# Reshaping a helical minibinder against a thioredoxin domain

The target was a thioredoxin domain-containing protein from Alphaproteobacteria, possibly represented here by a single domain.

Target sequence: MLLSRSFKLVALSCALLVAGCDKQSPEPVQPDQSPSELPKSEKLSGVLDRSHKGEAMPDLTLKDASGKTLALSSLRGQPTLVNLWATWCAPCVVELPTLDRLVDIKEGKLRVVTVSQDMSGTEKVAAFVKERGGDNLEGWIDPKGDLGAKYGVQTLPTTILYNSQGLEVWRFSGGKIWTNAEALQLVNEAK

Starting binder, 63 residues: GSYYYYYYYRYYRMIYRIMRRQQRLFEYRAKNGDPEERRLYREYRKNFKEERKYMRRLRRLAQ

Backbone model:
């Protein structure tokens, strides 16, 4: 419960634009926090979209800072969560450590692939993921924006769940706490 | 324009829109948020500036 803690719905057109931005009415600040949450909790809100269910992973290749490549087609064989983000996107950065923790929680049964939409440098992305996400995440980039364009991304973060056959289960637009019960139920839909 | 120019221009415009809205949200929250949100805004501001420089250069090349 963290970022954009005061994402007030409808307050301004900005709220529509960035689903999960400023959405809270005035409330007393309580010192009593949910377990493991940071001092200021935020209700991240986003849109679950199942209308692309059954679509195959795009036939595209990602790169990391060392020039190593990852073909998306090579991810078939286990459930995969693809996350599109950027270093300048606050809800993206807030959720990164929860994606890192999700890898541990899933115990090798889910691959999490974070793919930066940054255009300014691969070394920056790799360092940023290690510093702000953790050791389980890799610094993949979408160097020409091909993946983001293929998905028709209109907001960040955007997260897509694939089953072990590489077929989409759902996509989620907006930030999320990927370690809570709702997120785990959603992620466990991929077989 | 070529397919590459058209495709790149559409993606560039979408990302630029997202980035501008995130920048406004950060500024709003820094003005109206607690000290931690002001710190976060300053951290992310450097990344916005770098991305904006690249976006402006790409826009010129796309003209």
């Amino acid at each position: 419960m963290l970022l954009s803690r005061s994402f007030k719905l409808v307050a301004l057109s900005c709220a529509l634009l960035v689903a999960g931005c400023d959405k809270q009415s005035p409330e007393p600040v309580q010192p009593d926090q949910s377990p493991s949450e940071l001092p200021k909790s935020e209700k991240l809100s986003g849109v679950l979209d199942r209308s692309h269910k059954g679509e195959a992973m795009p036939d595209l290749t990602l790169k990391d800072a060392s020039g190593k490549t990852l073909a998306l087609s090579s991810l078939r064989g286990q459930p995969t969560l693809v996350n599109l983000w950027a270093t300048w996107c606050a809800p993206c950065v807030v959720e990164l450590p929860t994606l890192d923790r999700l890898v541990d929680i899933k115990e090798g049964k889910l691959r999490v692939v974070t793919v930066s939409q940054d255009m300014s440098g691969t070394e920056k992305v790799a360092a940023f993921v290690k510093e702000r996400g953790g050791d389980n995440l890799e610094g993949w980039i979408d160097p020409k924006g091909d993946l983001g364009a293929k998905y028709g991304v209109q907001t960040l973060p955007t997260t897509i769940l694939y089953n072990s056959q590489g077929l989409e289960v759902w996509r989620f637009s907006g930030g999320k706490i990927w370690t809570n019960a709702e997120a785990l139920q959603l992620v466990n839909e991929a077989k | 324009g070529s397919y590459y120019y058209y495709y790149y221009y559409r993606y560039y415009r979408m990302i630029y829109r997202i980035m501008r809205r995130q920048q406004r949200l950060f500024e709003y929250r820094a003005k109206n948020g607690d000290p931690e949100e002001r710190r976060l805004y300053r951290e992310y501001r450097k990344n916005f500036k770098e991305e904006r420089k690249y976006m402006r250069r790409l826009r010129r090349l796309a003209q």

The site comprised the target's Trp88, Ala90 and Val93, the loop from Gln117 to Ser120, and the stretch from Gly145 to Leu156. Two binder helices lay across it. Every structure and binding outcome described here came from computational prediction, not from measurement.

Each round altered the reference, meaning the best design up to that point. Replacements always refer to the binder.

## Round 1: Tyr44Leu

Tyr44, in the second helix, rested on the target's Ala90 and Val93. Leucine was predicted to be strongly advantageous, and this design became the reference. Leu44 packed against Trp88 and Ala90, the binder shifted, and its Asn47 gained a hydrogen bond to the target's Thr87 backbone. A smaller nonpolar side chain probably let the helix settle better beside Trp88.

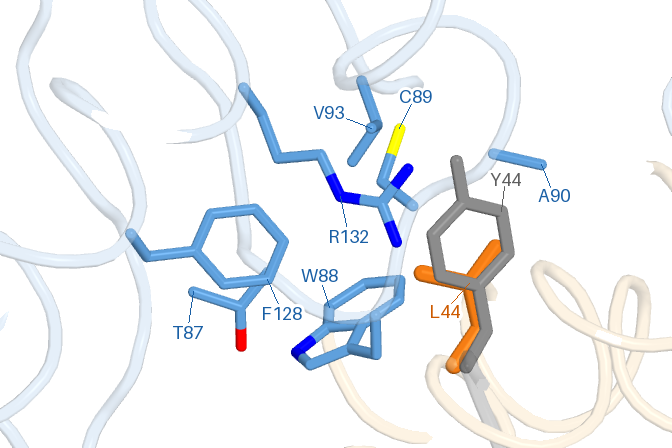
Tyr44Leu near the target's Trp88, Ala90 and Val93, with the old side chain gray, the new one orange and target residues blue. These views use one predicted model apiece and draw its polar contacts as dashes; a bond that most other predictions lack is treated as absent in the text.

## Round 2: Tyr41Ile and Tyr54Leu

In the second helix, Tyr41 touched the target's Ala90, while Tyr54 lay against Met119 and Ser120. The pair was predicted to be neutral and was not kept. Ile41 made no lasting contact, but Leu54 preserved both of its predecessor's, suggesting that neither ring was essential.

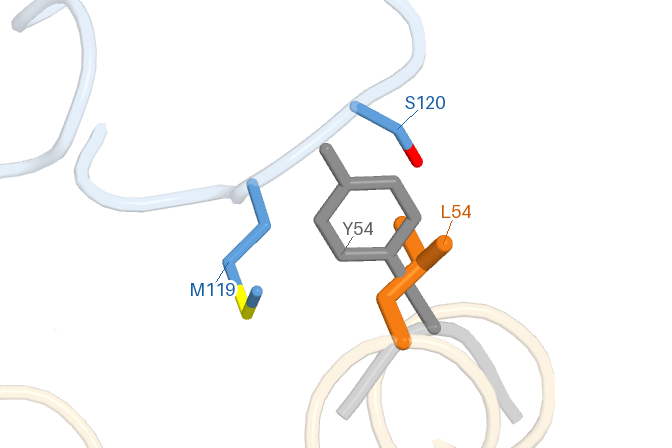
Tyr54Leu beside the target's Met119 and Ser120.

## Round 3: Tyr41Trp, Leu44Trp and Tyr54Val

The same tyrosines changed along with Leu44, which contacted the target's Trp88 and Ala90. The calculation strongly disfavored the combination. Trp41 had no steady partner, and Val54 retained only Met119. Trp44 packed on Trp88 and hydrogen-bonded to its backbone, but the binder moved and Asn47 lost the target's Thr87. Excess bulk at 44 was a plausible cause, though not isolated.

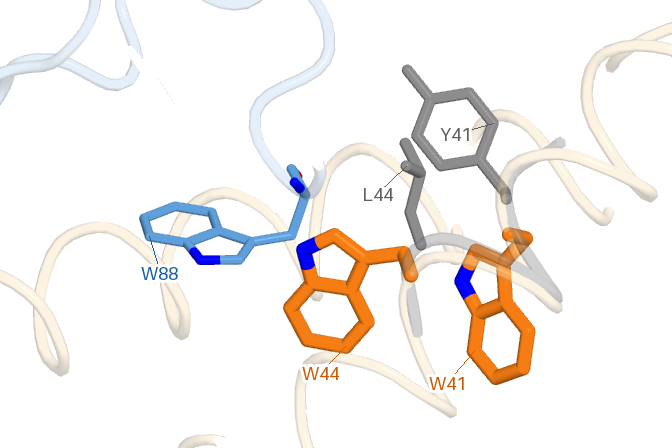
Leu44Trp and Tyr41Trp with the target's Trp88, the old binder overlaid on the new pose.

## Round 4: Gln22Tyr and Leu25Ile

In the first helix, Gln22 grazed the target's Trp88 to Pro91 segment and Leu156, while Leu25 had no stable contact. These replacements were predicted to be tolerated, leaving the reference unchanged. Tyr22 packed against Trp88, Cys89 and Pro91 and hydrogen-bonded to the Leu156 backbone; Ile25 stayed unengaged. The added contacts brought no predicted benefit.

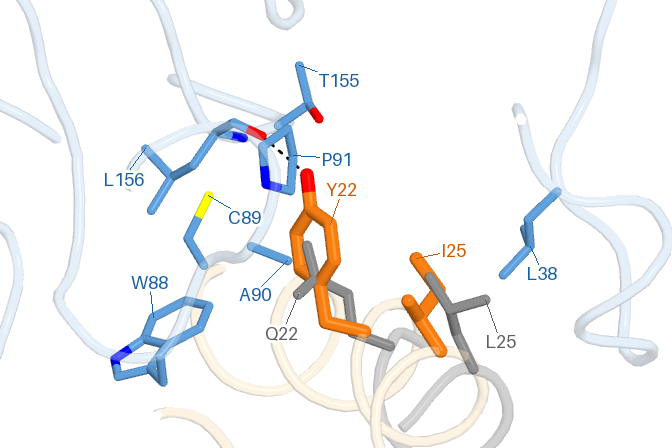
Gln22Tyr and Leu25Ile near the target's Trp88, Cys89, Pro91 and Leu156.

## Round 5: Gln22Trp and Leu44Ser

The lightly engaged Gln22 was replaced together with Leu44, the neighbor of the target's Trp88 and Ala90. The result was a predicted loss. In the altered pose, Trp22 found no consistent partner. Ser44 still touched both target residues, but offered much less nonpolar surface. Either replacement could have been responsible.

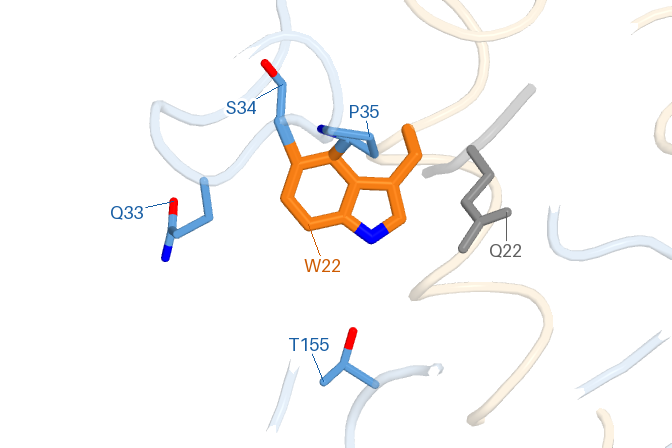
Gln22Trp with the target's Gln33, Ser34, Pro35 and Thr155, the old binder overlaid on the new pose.

## Round 6: Leu40Pro

Leu40, in the second helix, only brushed the target's Val93 and Arg132. Proline was predicted to be deleterious. It kept just a faint contact with Arg132, and the binder shifted, losing the hydrogen bond from its Arg21 to the target's Gln154 backbone. Proline lacks a backbone NH and may have disturbed the helix.

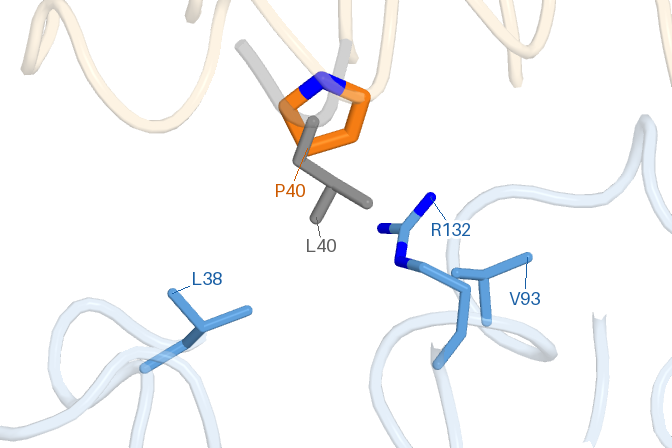
Leu40Pro near the target's Leu38, Val93 and Arg132.

## Round 7: Ser2Gly, Leu40Ile and Leu44Tyr

Ser2 had no regular target contact, Leu40 skimmed Val93 and Arg132, and Leu44 sat against Trp88 and Ala90. Together, the replacements were predicted to weaken binding. Neither Gly2 nor Ile40 engaged the target, and Tyr44 returned to Ala90 and Val93, away from Trp88. Undoing the first round probably contributed, although the other replacements could not be excluded.

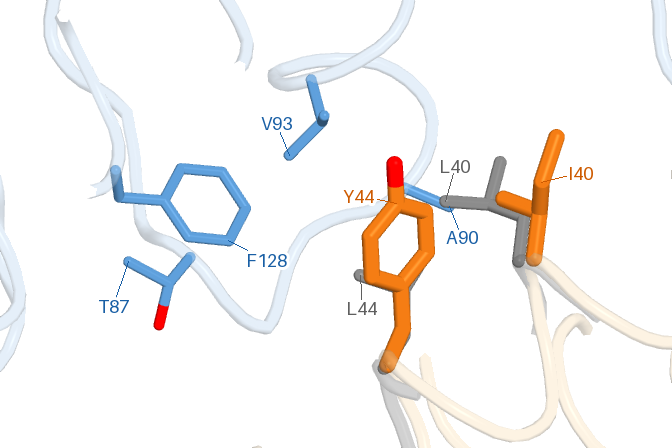
Leu44Tyr and Leu40Ile with the target's Thr87, Ala90, Val93 and Phe128, the old binder overlaid on the new pose.

## Round 8: Gln22Leu

Gln22, with its glancing contacts around the target's Trp88 and Pro91, was changed alone. Leucine was predicted to be neutral and was not adopted. It packed on Trp88 and Cys89, while the binder's Leu44 slid from Trp88 toward Val93. Contacts seemed to be redistributed without being improved.

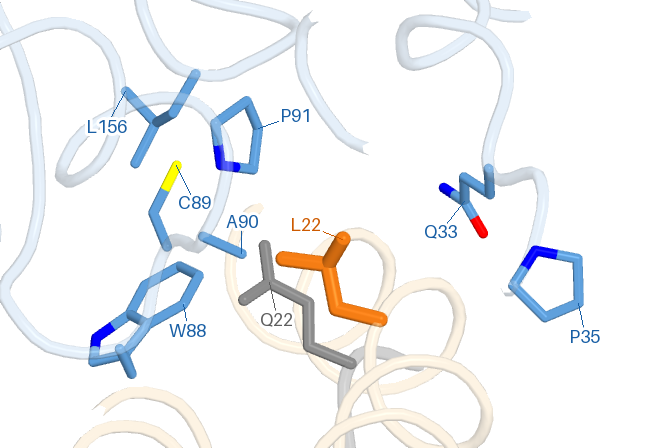
Gln22Leu beside the target's Trp88, Cys89, Ala90 and Pro91.

## Round 9: Glu51Asn and Arg59Tyr

Glu51, in the second helix, packed on the target's Trp88, Asp118 and Met119 and hydrogen-bonded to Met119 and Ser120, placing its negative charge close to that of Asp118. Arg59 had no steady partner. The pair was predicted to be beneficial and became the reference.

Asn51 kept the backbone hydrogen bonds to Met119 and Ser120 and added a bond to Asp118, while Tyr59 remained unengaged. Exchanging charge repulsion for a hydrogen bond was the likeliest explanation, though Asn51 was never tested alone. The binder also shifted, allowing its Arg10 to form a salt bridge with the target's Asp146.

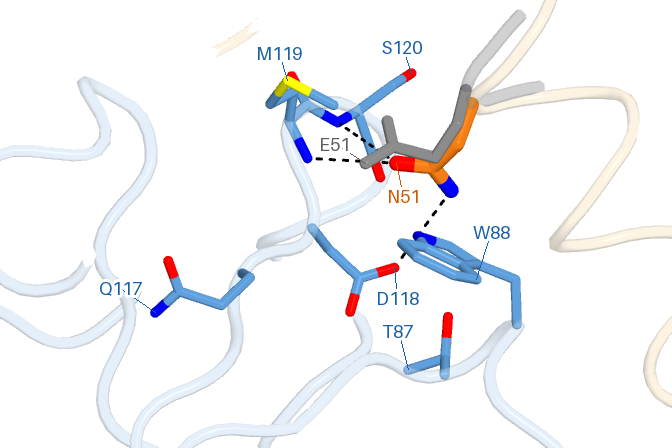
Glu51Asn among the target's Trp88, Asp118, Met119 and Ser120.

## Round 10: Arg21Lys

Arg21, in the first helix, now made only marginal contact with the target's Gln154. Lysine was predicted to be damaging despite preserving the charge. Lys21 held no steady contact, and in the new pose the binder's Arg10 and Tyr12 lost hydrogen bonds to the target's Lys144 backbone. The local contacts did not explain these distant effects.

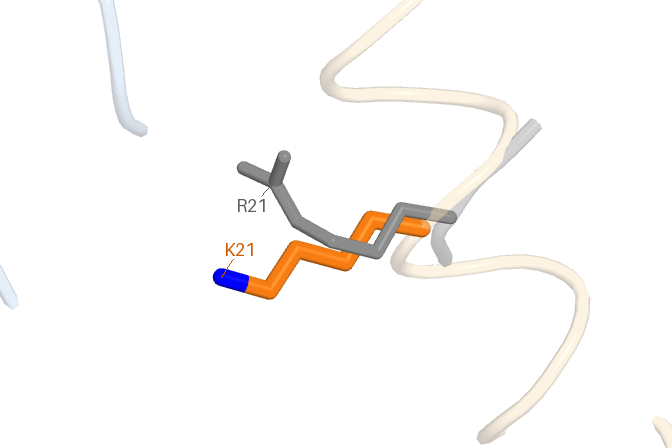
Arg21Lys, with the old binder overlaid on the new pose and no target residue close enough to draw.

## Round 11: Arg29Tyr, Leu40Phe and Phe48Trp

Arg29 grazed the target's Pro39, Leu40 lightly touched Val93, Val94 and Arg132, and Phe48 lay against Trp88. This set gave a predicted gain and was carried forward as the reference.

Phe40 packed on Val93 and Arg132, Trp48 stayed on Trp88, and Tyr29 had no lasting contact. As the pose adjusted, the binder's Tyr8 hydrogen-bonded to the target's Asp146, while Arg10 lost its salt bridge there. Larger rings at 40 and 48 may have covered the surface more fully, but no replacement could be credited individually.

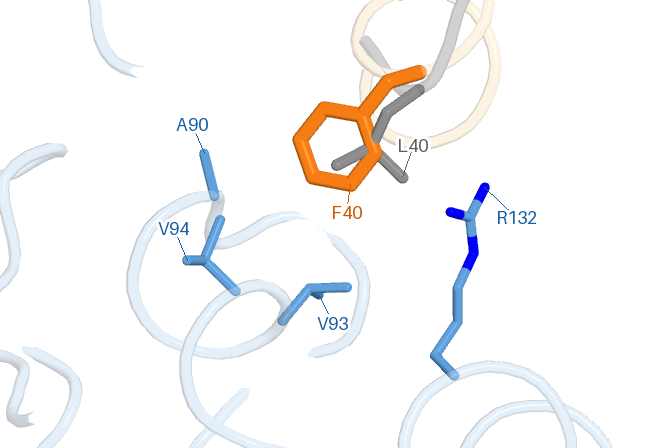
Leu40Phe near the target's Ala90, Val93, Val94 and Arg132.

## Round 12: Arg20Leu, Gln22Met and Glu27Leu

Arg20 and Glu27 had no stable target contacts, whereas Gln22 now packed on Trp88 and Cys89 and hydrogen-bonded to the Ala90 backbone. The calculation showed no preference, so the reference stayed. Both leucines remained unengaged. Met22 lay along Trp88 through Pro91, perhaps compensating for the lost hydrogen bond.

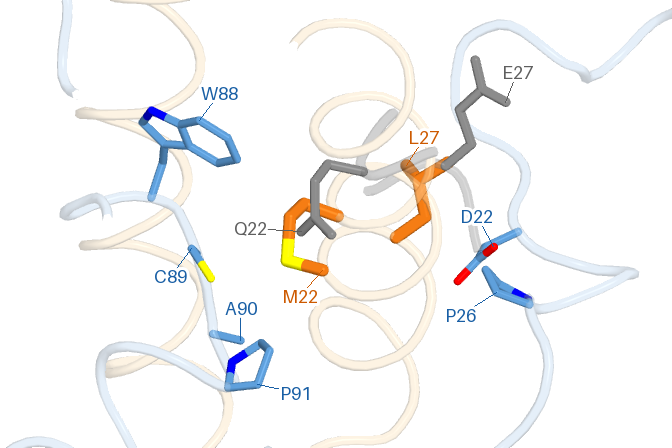
Gln22Met and Glu27Leu with the target's Trp88, Cys89, Ala90 and Pro91.

## Round 13: Glu27Leu

Glu27, without a target partner, was next replaced alone. Leucine was predicted to be neutral and was not retained. It made no steady contact either, consistent with a position outside the interface.

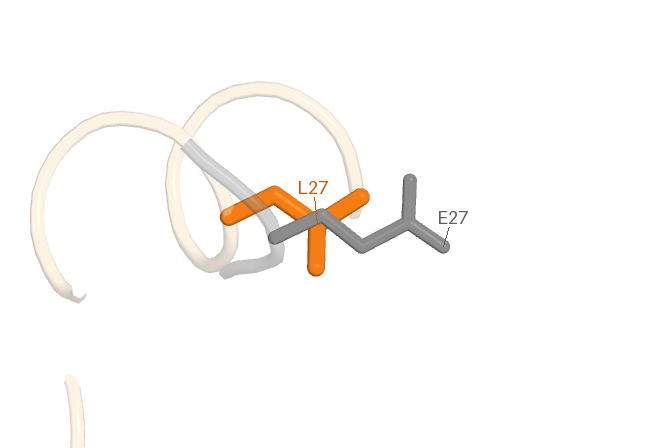
Glu27Leu, with no target residue near enough to draw.

## Round 14: Ile15Met and Tyr54Ile

Ile15, in the first helix, contacted the target's Trp88 and Met119, and Tyr54 rested on Ser120. Both replacements together were predicted to be tolerated, without displacing the reference. Met15 kept Trp88 and exchanged Met119 for Leu156, while Ile54 touched Met119 and Ser120. These positions appeared to accept more than one nonpolar shape.

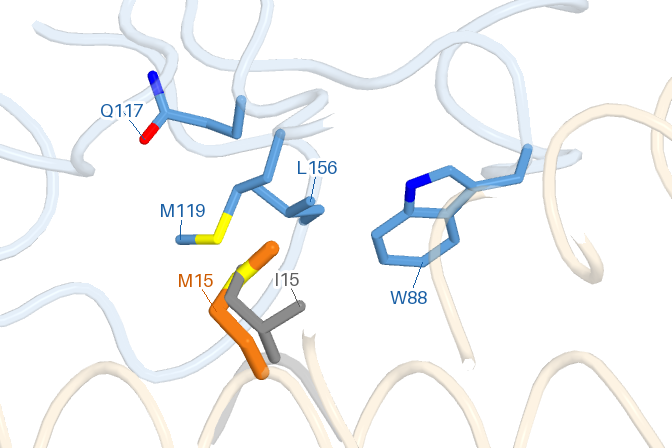
Ile15Met among the target's Trp88, Gln117, Met119 and Leu156.

## Round 15: Tyr8His

Tyr8, in the first helix, packed against and hydrogen-bonded to the target's Asp146. Histidine left predicted binding essentially unchanged and was not kept. His8 preserved the hydrogen bond and packed on Ala149, suggesting that either polar ring could serve.

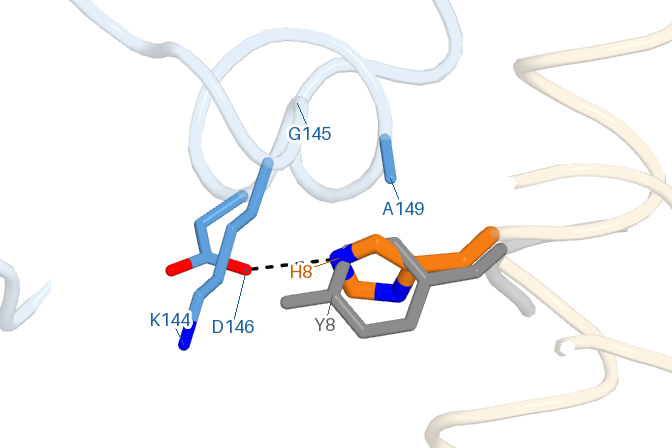
Tyr8His near the target's Asp146 and Ala149, the old binder overlaid on the new pose.

## The final design

The best design came from round 11 and carried Arg29Tyr, Leu40Phe, Tyr44Leu, Phe48Trp, Glu51Asn and Arg59Tyr. The calculation strongly favored it over the start, and its interface was predicted with confidence.

Final sequence: GSYYYYYYYRYYRMIYRIMRRQQRLFEYYAKNGDPEERRFYRELRKNWKENRKYMRRLYRLAQ

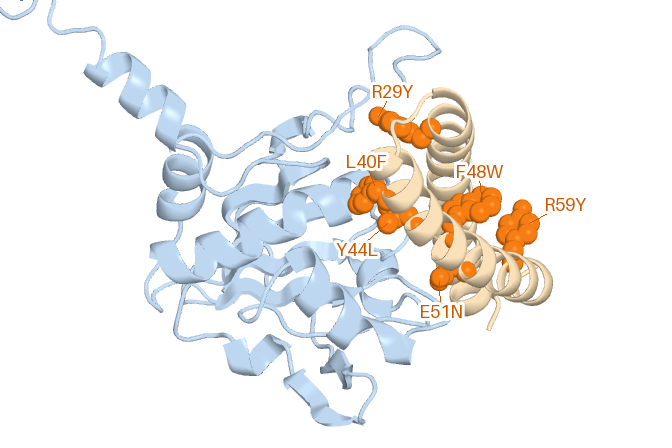
The final complex, with the target pale blue, the binder pale orange and side chains differing from the start shown as orange spheres.

## What this target wants from a binder

The predictions favored surrounding the target's Trp88 with largely nonpolar side chains, supplied by binder positions 15, 18, 19, 44 and 48. Leucine at 44 had the clearest support: designs with tyrosine, tryptophan or serine there fared worse, although only tyrosine was compared in isolation. Phenylalanine at 40, against the target's Val93 and Arg132, and tryptophan at 48 were favored as part of a group.

At 51, the predictions pointed to a neutral hydrogen-bonding side chain facing the target's Asp118 to Ser120. A polar ring at 8 suited the target's Asp146. Binder Tyr11 and Asn47 hydrogen-bonded to the target's Gln117 and Thr87, and Glu43 formed a salt bridge with Arg132, but these positions were never varied.

Positions 22 and 54 accepted several side chains with no predicted gain. The calculations argued against proline at 40, lysine at 21 and, more tentatively, a negative charge beside the target's Asp118.